# Mutating a nanobody against a DUF971 domain protein

The target was a DUF971 domain-containing protein from Endozoicomonadaceae, and the binder was a 124-residue nanobody. None of these binders was made or assayed, so all structures and binding effects are predictions.

Target sequence: MNRRIPTALNVHKISKELSLQYSSDESYKLKAEYLRVLSPSAEVRGHGNPVLQIGKLNIGIIEVEVIGCYAIQISFDDGHDSGIYSWDYLYDLCLNHDTHWDNYIQKIHEAGASRDPAISTVRFL

Starting nanobody: EVQLVESGGGLVQPGGSLRLSCAASGRTSGFNGMGWYRQAPGKGRELVAGITWDGDNTGYADSVKGRFTISRDNAKNTLYLQMNSLRPEDTAVYYCAFYRYVRTGNIIEITEYWGQGTLVTVSS

Predicted starting complex, target first:
């Protein structure tokens, strides 16, 4: 079996996380912010010019919907619901979390932006 | 209890066609997705094709696109795989899988059900 599909998903609305259980010995917790800033939607991918997502520190998850046998759709409390996360993409987000997160944090720093929505709302972008 | 039984495998020449069937019995309500997988000798099991329970979404492995068609018959609780233009590399044991997603509050549990497989051999 080469495809990794979780056996359980748990939406933690208060701690703002998604838990993914793959086996008794393999599980992950991903922050909603992490999922939101790496959303595979066309809006975030910017048609090949990725749009840096800022001000998402306090993002929560409203709902997760399983799409057929291959993906989930995540609805966030900022109204973003257009991201379809394939099972392969989700597993990549789990395995390579630190790399993805460090890249995002570096982009925030280089842009002089902030993850804090109270600070980021005054940007001239 | 859910039981899945595959049928329709066999020996076929390159370029030939086969139609696989997967009949589900037992507690057959509550499925959300179904698919066909295959396993060649010495290899891992790979997805061939998938379909949602309502039939509105299908997906295919690149190696079978344009040659294989997944379909379902709701009245018979049966999943089909039409395999055309068969090649020697399609030789494998083919398994069907049904997926049940059970939501309890904020938890989604995903259960896989597998058949025992049906052998497809494509050889001159």
């Amino acid at each position: 079996m080469n495809r990794r599909i979780p056996t359980a998903l748990n939406v933690h609305k208060i701690s703002k996380e998604l838990s993914l259980q793959y086996s008794s010995d393999e599980s992950y917790k991903l922050k909603a912010e992490y999922l939101r800033v790496l959303s595979p939607s066309a809006e975030v991918r910017g048609h090949g010019n990725p749009v840096l997502q800022i001000g998402k520190l306090n993002i929560g998850i409203i709902e997760v919907e399983v799409i057929g046998c291959y993906a989930i759709q995540i609805s966030f409390d900022d109204g973003h619901d257009s991201g379809i996360y394939s099972w392969d993409y989700l597993y990549d987000l789990c395995l390579n979390h630190d790399t993805h997160w460090d890249n995002y944090i570096q982009k925030i720093h280089e842009a002089g932006a902030s993850r804090d929505p109270a600070i980021s709302t005054v940007r001239f972008l | 209890e859910v039981q899945l039984v595959e049928s329709g495998g066999g020996l076929v020449q390159p370029g030939g066609s086969l139609r696989l069937s997967c009949a589900a019995s037992g507690r057959t309500s509550g499925f959300n997705g179904m698919g066909w997988y295959r396993q060649a000798p010495g290899k891992g099991r790979e997805l061939v094709a998938g379909i949602t329970w309502d039939g509105d979404n299908t997906g295919y492995a690149d190696s079978v696109k344009g040659r294989f068609t997944i379909s379902r018959d709701n009245a018979k609780n049966t999943l089909y795989l039409q395999m055309n233009s068969l090649r020697p590399e399609d030789t494998a044991v083919y398994y069907c899988a049904f997926y049940r997603y059970v939501r309890t509050g904020n938890i989604i549990e995903i259960t896989e059900y597998w058949g025992q497989g049906t052998l497809v051999t494509v050889s001159s």

The site comprised the target's N-terminal loop, its Thr7–Val11 and Val64–Ile67 strands, the Gly68–Cys69 turn with neighbouring Tyr70, and Trp87 on a helix. Numbering is sequential along each chain, without an antibody scheme. Each nanobody variant was built on the running best and compared with it.

## Glycine 50 to serine, tyrosine 99 to phenylalanine

Gly50 in CDR2 grazed target Cys69, while Tyr99 in CDR3 rested against target Ile5 and Cys69. Together, the mutations boosted predicted affinity and were carried forward. Phe99 kept both contacts, and framework Leu47 reached target Tyr70. Phenylalanine may suit that nonpolar patch, but either mutation could have been responsible.

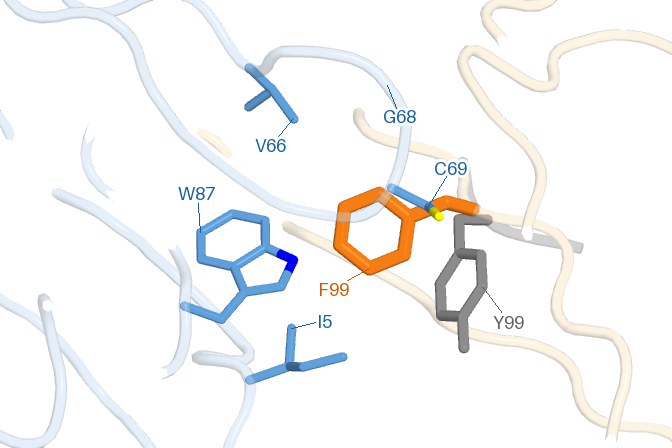
Tyrosine 99 to phenylalanine near target Ile5 and Cys69, with the old side chain gray, the new one orange and target residues blue. Throughout, dashed lines are the polar contacts of just the one model drawn; the text counts only contacts that most of the models share.

## Glycine 33 to alanine

Gly33 in CDR1 only brushed target Gly68 and Cys69. With alanine, modelled association was favored over the running best, and the mutation was kept. Ala33 packed against both residues, and binder Ser50 settled onto Cys69. The added methyl probably filled a small gap beside the turn.

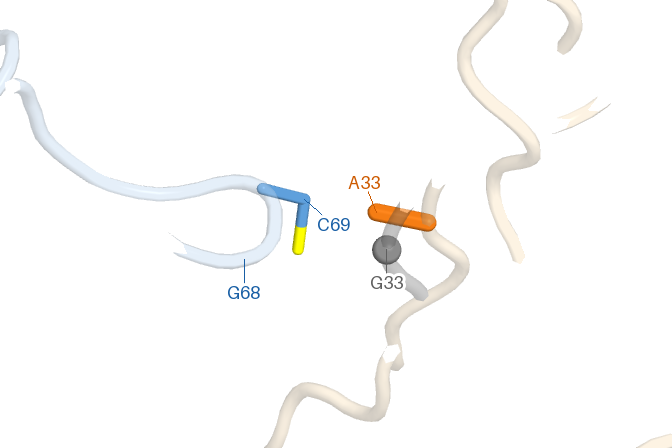
Glycine 33 to alanine beside target Gly68 and Cys69.

## Alanine 33 to leucine, isoleucine 107 to valine

Ala33 sat against that turn, and Ile107 in CDR3 against target Asn10. When introduced together, these mutations severely impaired predicted binding. Both positions kept their partners, so the contacts don't explain the drop, though leucine may have been too bulky.

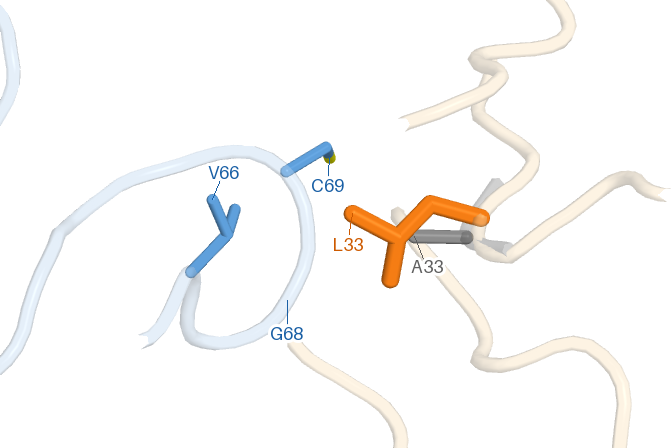
Alanine 33 to leucine with target Val66, Gly68 and Cys69.

## Serine 50 to threonine, phenylalanine 99 to tyrosine

Ser50 touched target Cys69, and Phe99 spanned target Ile5 and Cys69. The pair rendered the binder neither more nor less potent in the model. Thr50 moved to target Tyr70, and Tyr99 kept only Cys69, suggesting that either aromatic ring could serve here.

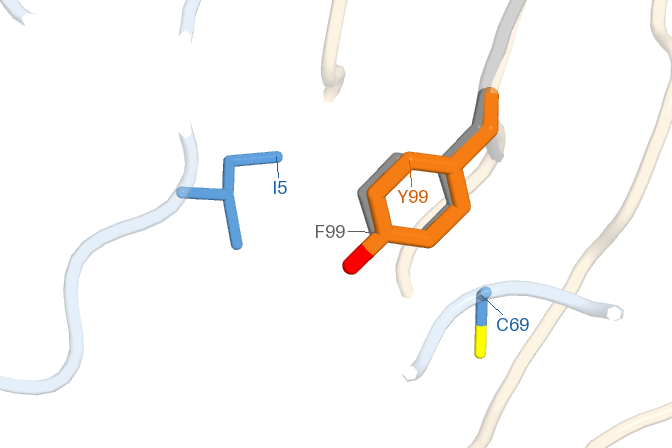
Phenylalanine 99 to tyrosine beside target Ile5 and Cys69.

## Serine 50 to leucine, asparagine 106 to leucine

Ser50 lay against target Cys69, while Asn106 in CDR3 touched target Val11 and paired with its backbone. The mutations badly compromised predicted affinity. No reliable pose emerged, leaving the cause unclear and neither leucine singled out.

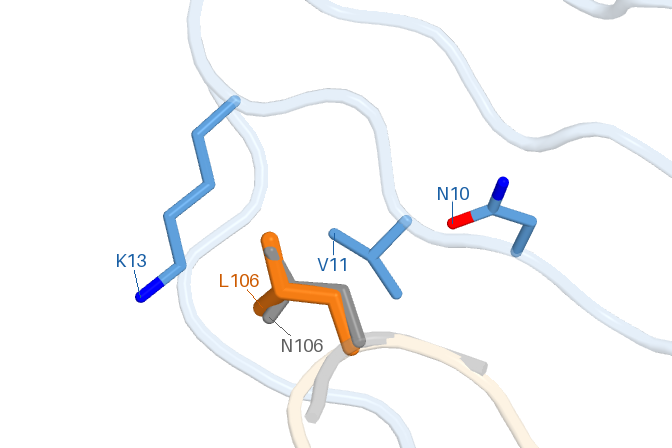
Asparagine 106 to leucine with target Asn10, Val11 and Lys13.

## Alanine 33 to serine, arginine 103 to asparagine

Ala33 contacted the target's turn, and Arg103 in CDR3 hydrogen-bonded to the backbone of target Val64. For this variant, computed association was strongly disfavored. Ser33 added a hydrogen bond to the target's Gly68 backbone, but Asn103 hardly reached Val64 and binder Ser50 left Cys69. Burying a hydroxyl may have cost more than the new bond repaid, although neither mutation was tried alone.

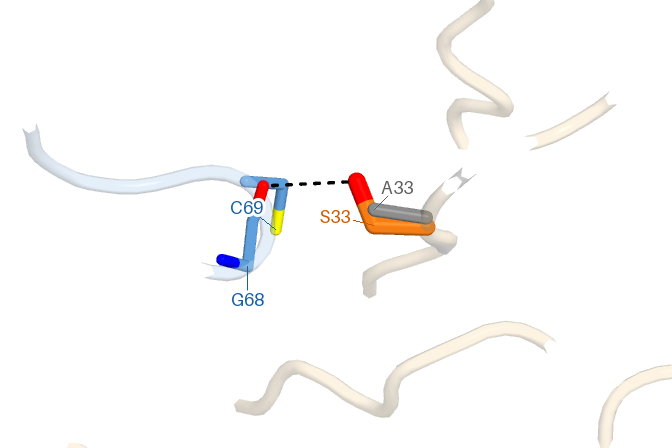
Alanine 33 to serine beside target Gly68 and Cys69.

## Isoleucine 107 to arginine, glutamate 112 to leucine

In CDR3, Ile107 leaned on target Asn10 and Glu112 on target Ile5. Introducing both mutations had essentially no effect on predicted binding. Both contacts survived and Arg107 hydrogen-bonded to Asn10, while binder Tyr101 lost its bond to target Gly68. Gains and losses may have cancelled.

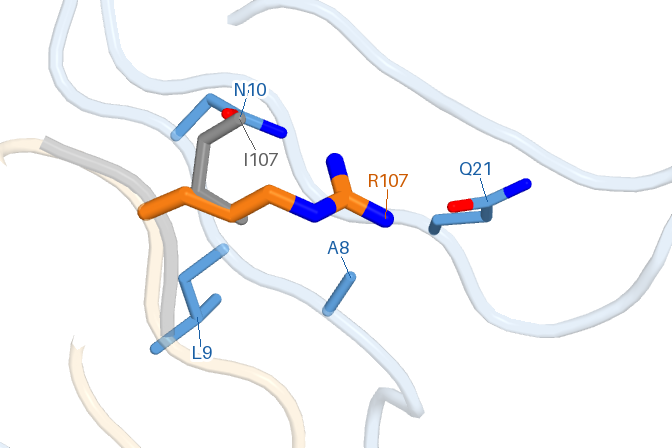
Isoleucine 107 to arginine near target Ala8, Asn10 and Gln21.

## Glycine 35 to tyrosine, asparagine 106 to methionine

Gly35 in CDR1 scarcely met target Cys69, and Asn106 paired with target Val11. These mutations made the binder less potent in the prediction. Tyr35 bonded to the Cys69 backbone, and Met106 kept the pairing while reaching target Lys13. However, binder Ala33, Ser50 and Tyr101 each lost a contact with the turn, perhaps displaced by the new ring.

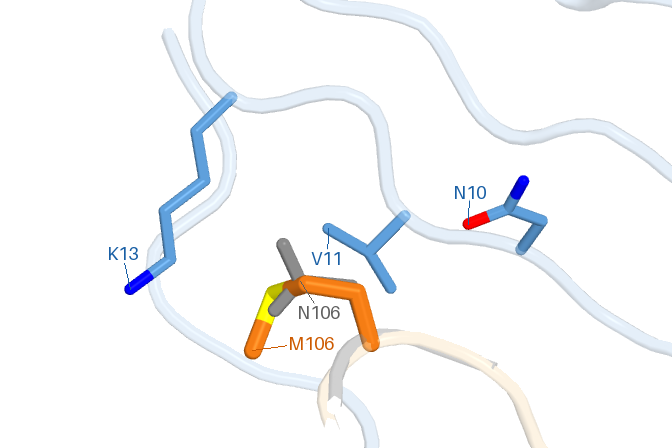
Asparagine 106 to methionine with target Asn10, Val11 and Lys13.

## Tyrosine 101 to phenylalanine, arginine 103 to glycine

Tyr101 in CDR3 covered target Val66 and bonded to the Gly68 backbone, as Arg103 did to the Val64 backbone. The mutations sharply reduced expected affinity, and the binder could not be placed with confidence. Removing two side-chain hydrogen bonds while making the loop more flexible is a plausible cause.

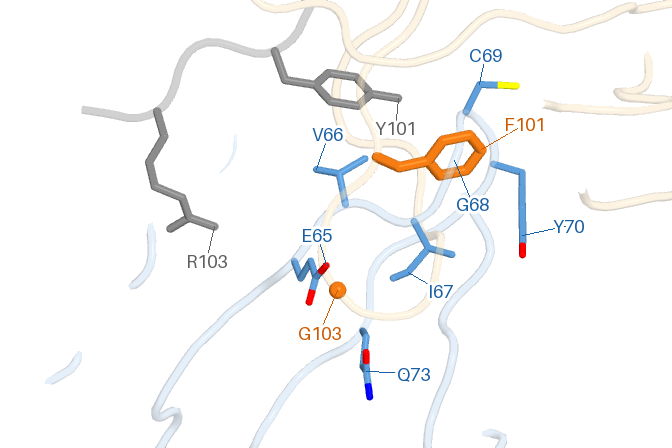
Tyrosine 101 to phenylalanine and arginine 103 to glycine, overlaid on the earlier pose near target Glu65 through Tyr70.

## Serine 50 to glycine, arginine 103 to histidine

Ser50 contacted target Cys69, and Arg103 held the backbone of target Val64. For the binder carrying both mutations, predicted association was on par with the running best. Both contacts became marginal, which suggests that the arginine's hydrogen bond was dispensable.

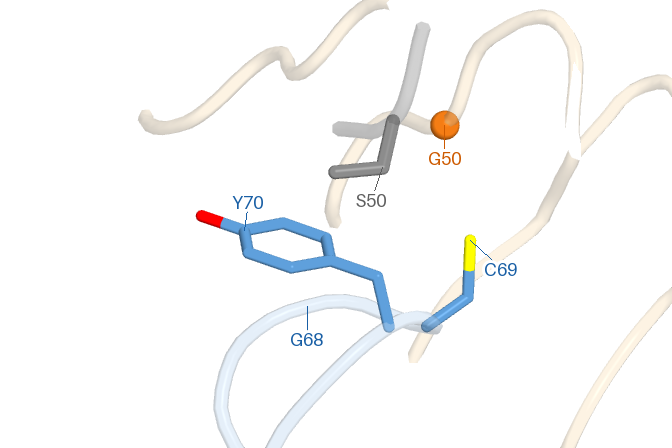
Serine 50 to glycine near target Gly68, Cys69 and Tyr70.

## Serine 50 to glycine

This variant changed only Ser50, which lay against target Cys69. Introduced alone, glycine left modelled binding about the same, despite merely skimming Cys69. The serine apparently contributed little, at least with Ala33 present.

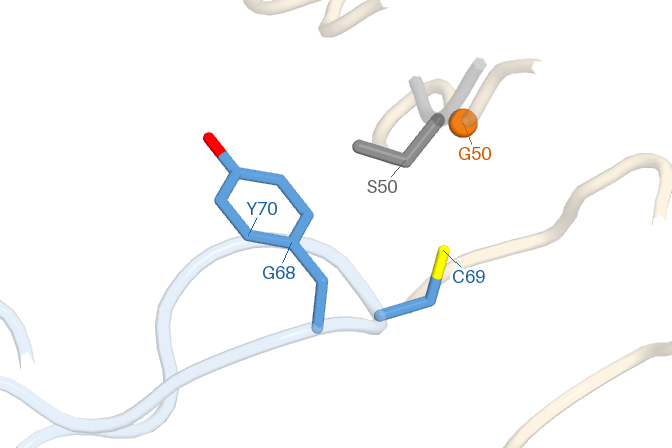
Serine 50 to glycine alone, with target Gly68, Cys69 and Tyr70.

## Phenylalanine 99 to methionine, isoleucine 110 to serine

Phe99 covered target Ile5 and Cys69. Ile110 in CDR3 nestled among target Pro6, Thr7 and Trp87, pairing with the Thr7 backbone. The mutations rendered the binder far less potent in the model, with no dependable pose. Lost hydrophobic packing was the likely reason, though each position's share is unknown.

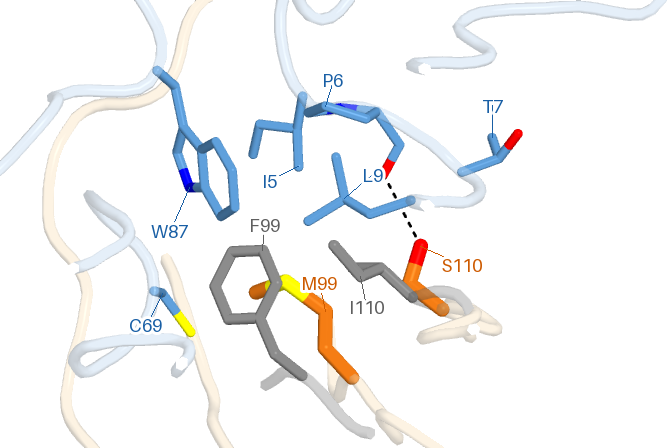
Isoleucine 110 to serine and phenylalanine 99 to methionine near target Ile5, Pro6, Cys69 and Trp87.

## Isoleucine 108 to tyrosine

Ile108 in CDR3 paired with the backbone of target Leu9 and touched target Val64 and Val66. The mutation compromised predicted affinity. Tyr108 kept those contacts and added hydrogen bonds to target Glu63 and the Val64 backbone, while binder Arg103 switched from Val64 to a salt bridge with Glu63. Despite the extra contacts, the ring may have fitted less well than a branched side chain.

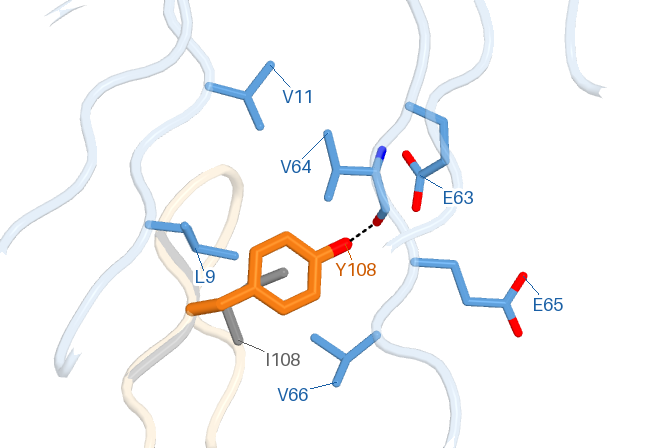
Isoleucine 108 to tyrosine among target Leu9, Glu63, Val64 and Val66.

## Methionine 34 to asparagine, isoleucine 108 to phenylalanine

Met34 in CDR1 grazed target Cys69, and Ile108 rested on target Val64 and Val66. For this pair, computed association was disfavored. Asn34 stayed peripheral, Phe108 added packing against target Leu9, and binder Arg103 again switched to Glu63. That fits a poor match for rings at 108, but replacing the normally buried Met34 could also have hurt.

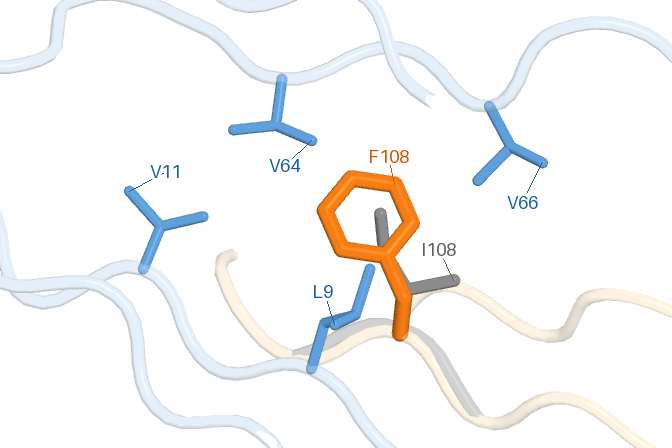
Isoleucine 108 to phenylalanine among target Leu9, Val11, Val64 and Val66.

## Isoleucine 107 to tryptophan

Ile107 lay across target Asn10. When introduced here, tryptophan had no appreciable effect on predicted binding. It also reached target Ala8, while binder Ile108 lost target Val66. Side chains alternate faces along a strand, so 107 probably had room that 108 lacked.

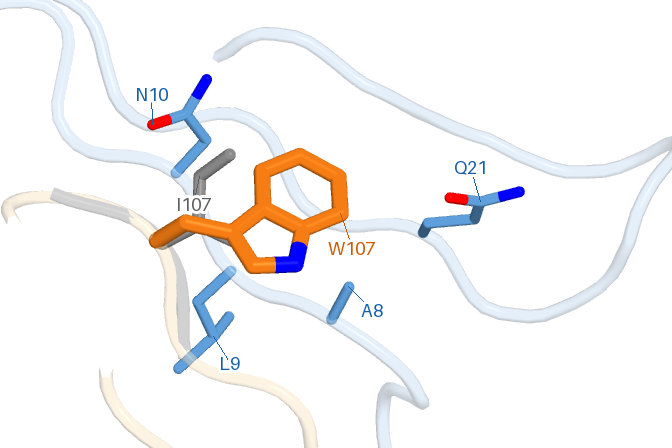
Isoleucine 107 to tryptophan near target Ala8, Asn10 and Gln21.

## Isoleucine 110 to tyrosine

Ile110 occupied the space between target Pro6, Thr7 and Trp87. Tyrosine rendered the binder less potent in the prediction. Tyr110 held only Thr7, and the pose shifted, taking binder Ala33 and Ser50 off the turn. The ring was probably too large for that space.

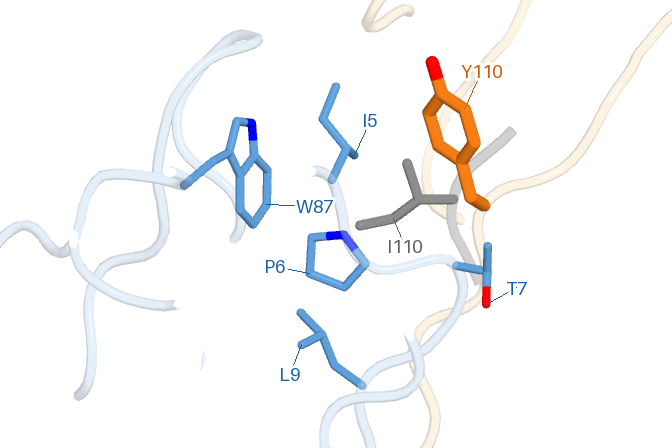
Isoleucine 110 to tyrosine with target Pro6, Thr7 and Trp87.

## Asparagine 106 to tyrosine

Asn106 sat against target Val11, backbone paired to backbone. This mutation greatly weakened predicted affinity and left no trustworthy pose to explain why. Asparagine may have supported the local loop shape, which would also fit the leucine and methionine variants.

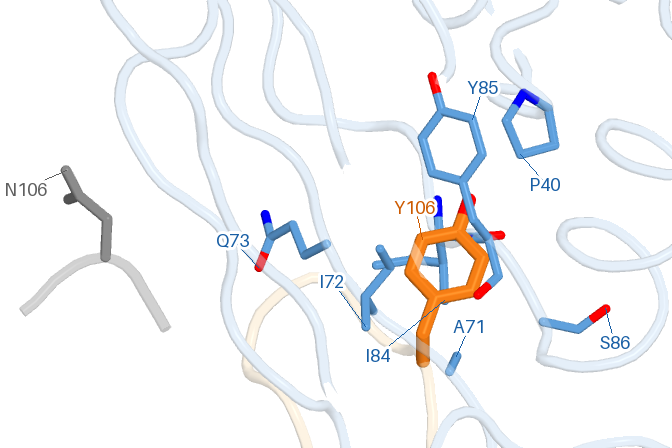
Asparagine 106 to tyrosine, overlaid on the earlier pose, with target Ala71, Gln73, Ile84 and Tyr85.

## Threonine 52 to histidine, glutamate 112 to glutamine

Thr52 in CDR2 lightly touched target Gly68, and Glu112 rested on target Ile5. For the binder carrying both mutations, predicted association was strongly favored, making it the running best. His52 hydrogen-bonded to the Gly68 backbone, and Gln112 kept Ile5 while bonding to the backbone of target Asn2. Binder Ser50 now bonded to the target's Cys69 backbone, and framework Trp114 reached target Met1.

Histidine reaches farther than threonine, and glutamine can donate a hydrogen bond where glutamate cannot. Both may suit exposed backbone, but their effects were not separated.

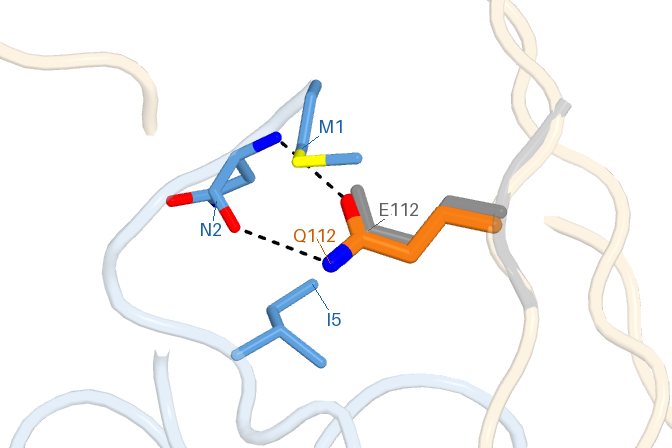
Glutamate 112 to glutamine beside target Met1, Asn2 and Ile5.

## What this target wants from a binder

That variant was the overall best, with a confidently modelled interface and far better predicted binding than the start. It carried glycine 33 to alanine, glycine 50 to serine, threonine 52 to histidine, tyrosine 99 to phenylalanine and glutamate 112 to glutamine.

Final nanobody: EVQLVESGGGLVQPGGSLRLSCAASGRTSGFNAMGWYRQAPGKGRELVASIHWDGDNTGYADSVKGRFTISRDNAKNTLYLQMNSLRPEDTAVYYCAFFRYVRTGNIIEITQYWGQGTLVTVSS

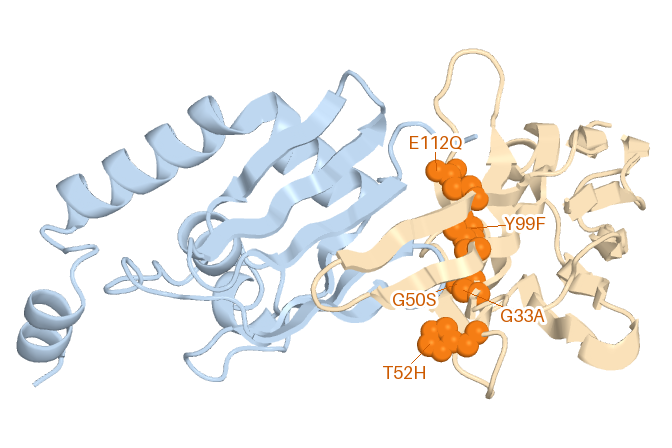
The final complex, with the target pale blue, the binder pale orange and side chains that differ from the start as orange spheres.

The predictions favored a CDR3 that ran along the target's strand, with binder Asn106, Ile108 and Ile110 pairing with the backbones of target Val11, Leu9 and Thr7. They preferred asparagine at 106 and branched hydrophobic side chains at 108 and 110. Around the target's turn, they favored a small alanine at binder position 33, an aromatic ring at 99 and the original tyrosine at 101. His52 and Gln112, both bonding to target backbone, together gave the largest gain.

Binder position 107 tolerated large residues, 103 accepted histidine, and 50 accepted glycine, serine or threonine. The predictions argued against tyrosine at 106, 108 or 110 and, less certainly because those mutations came in pairs, against bulk at 33, 35 or 50. Extra contacts often failed to help when existing ones were lost in exchange.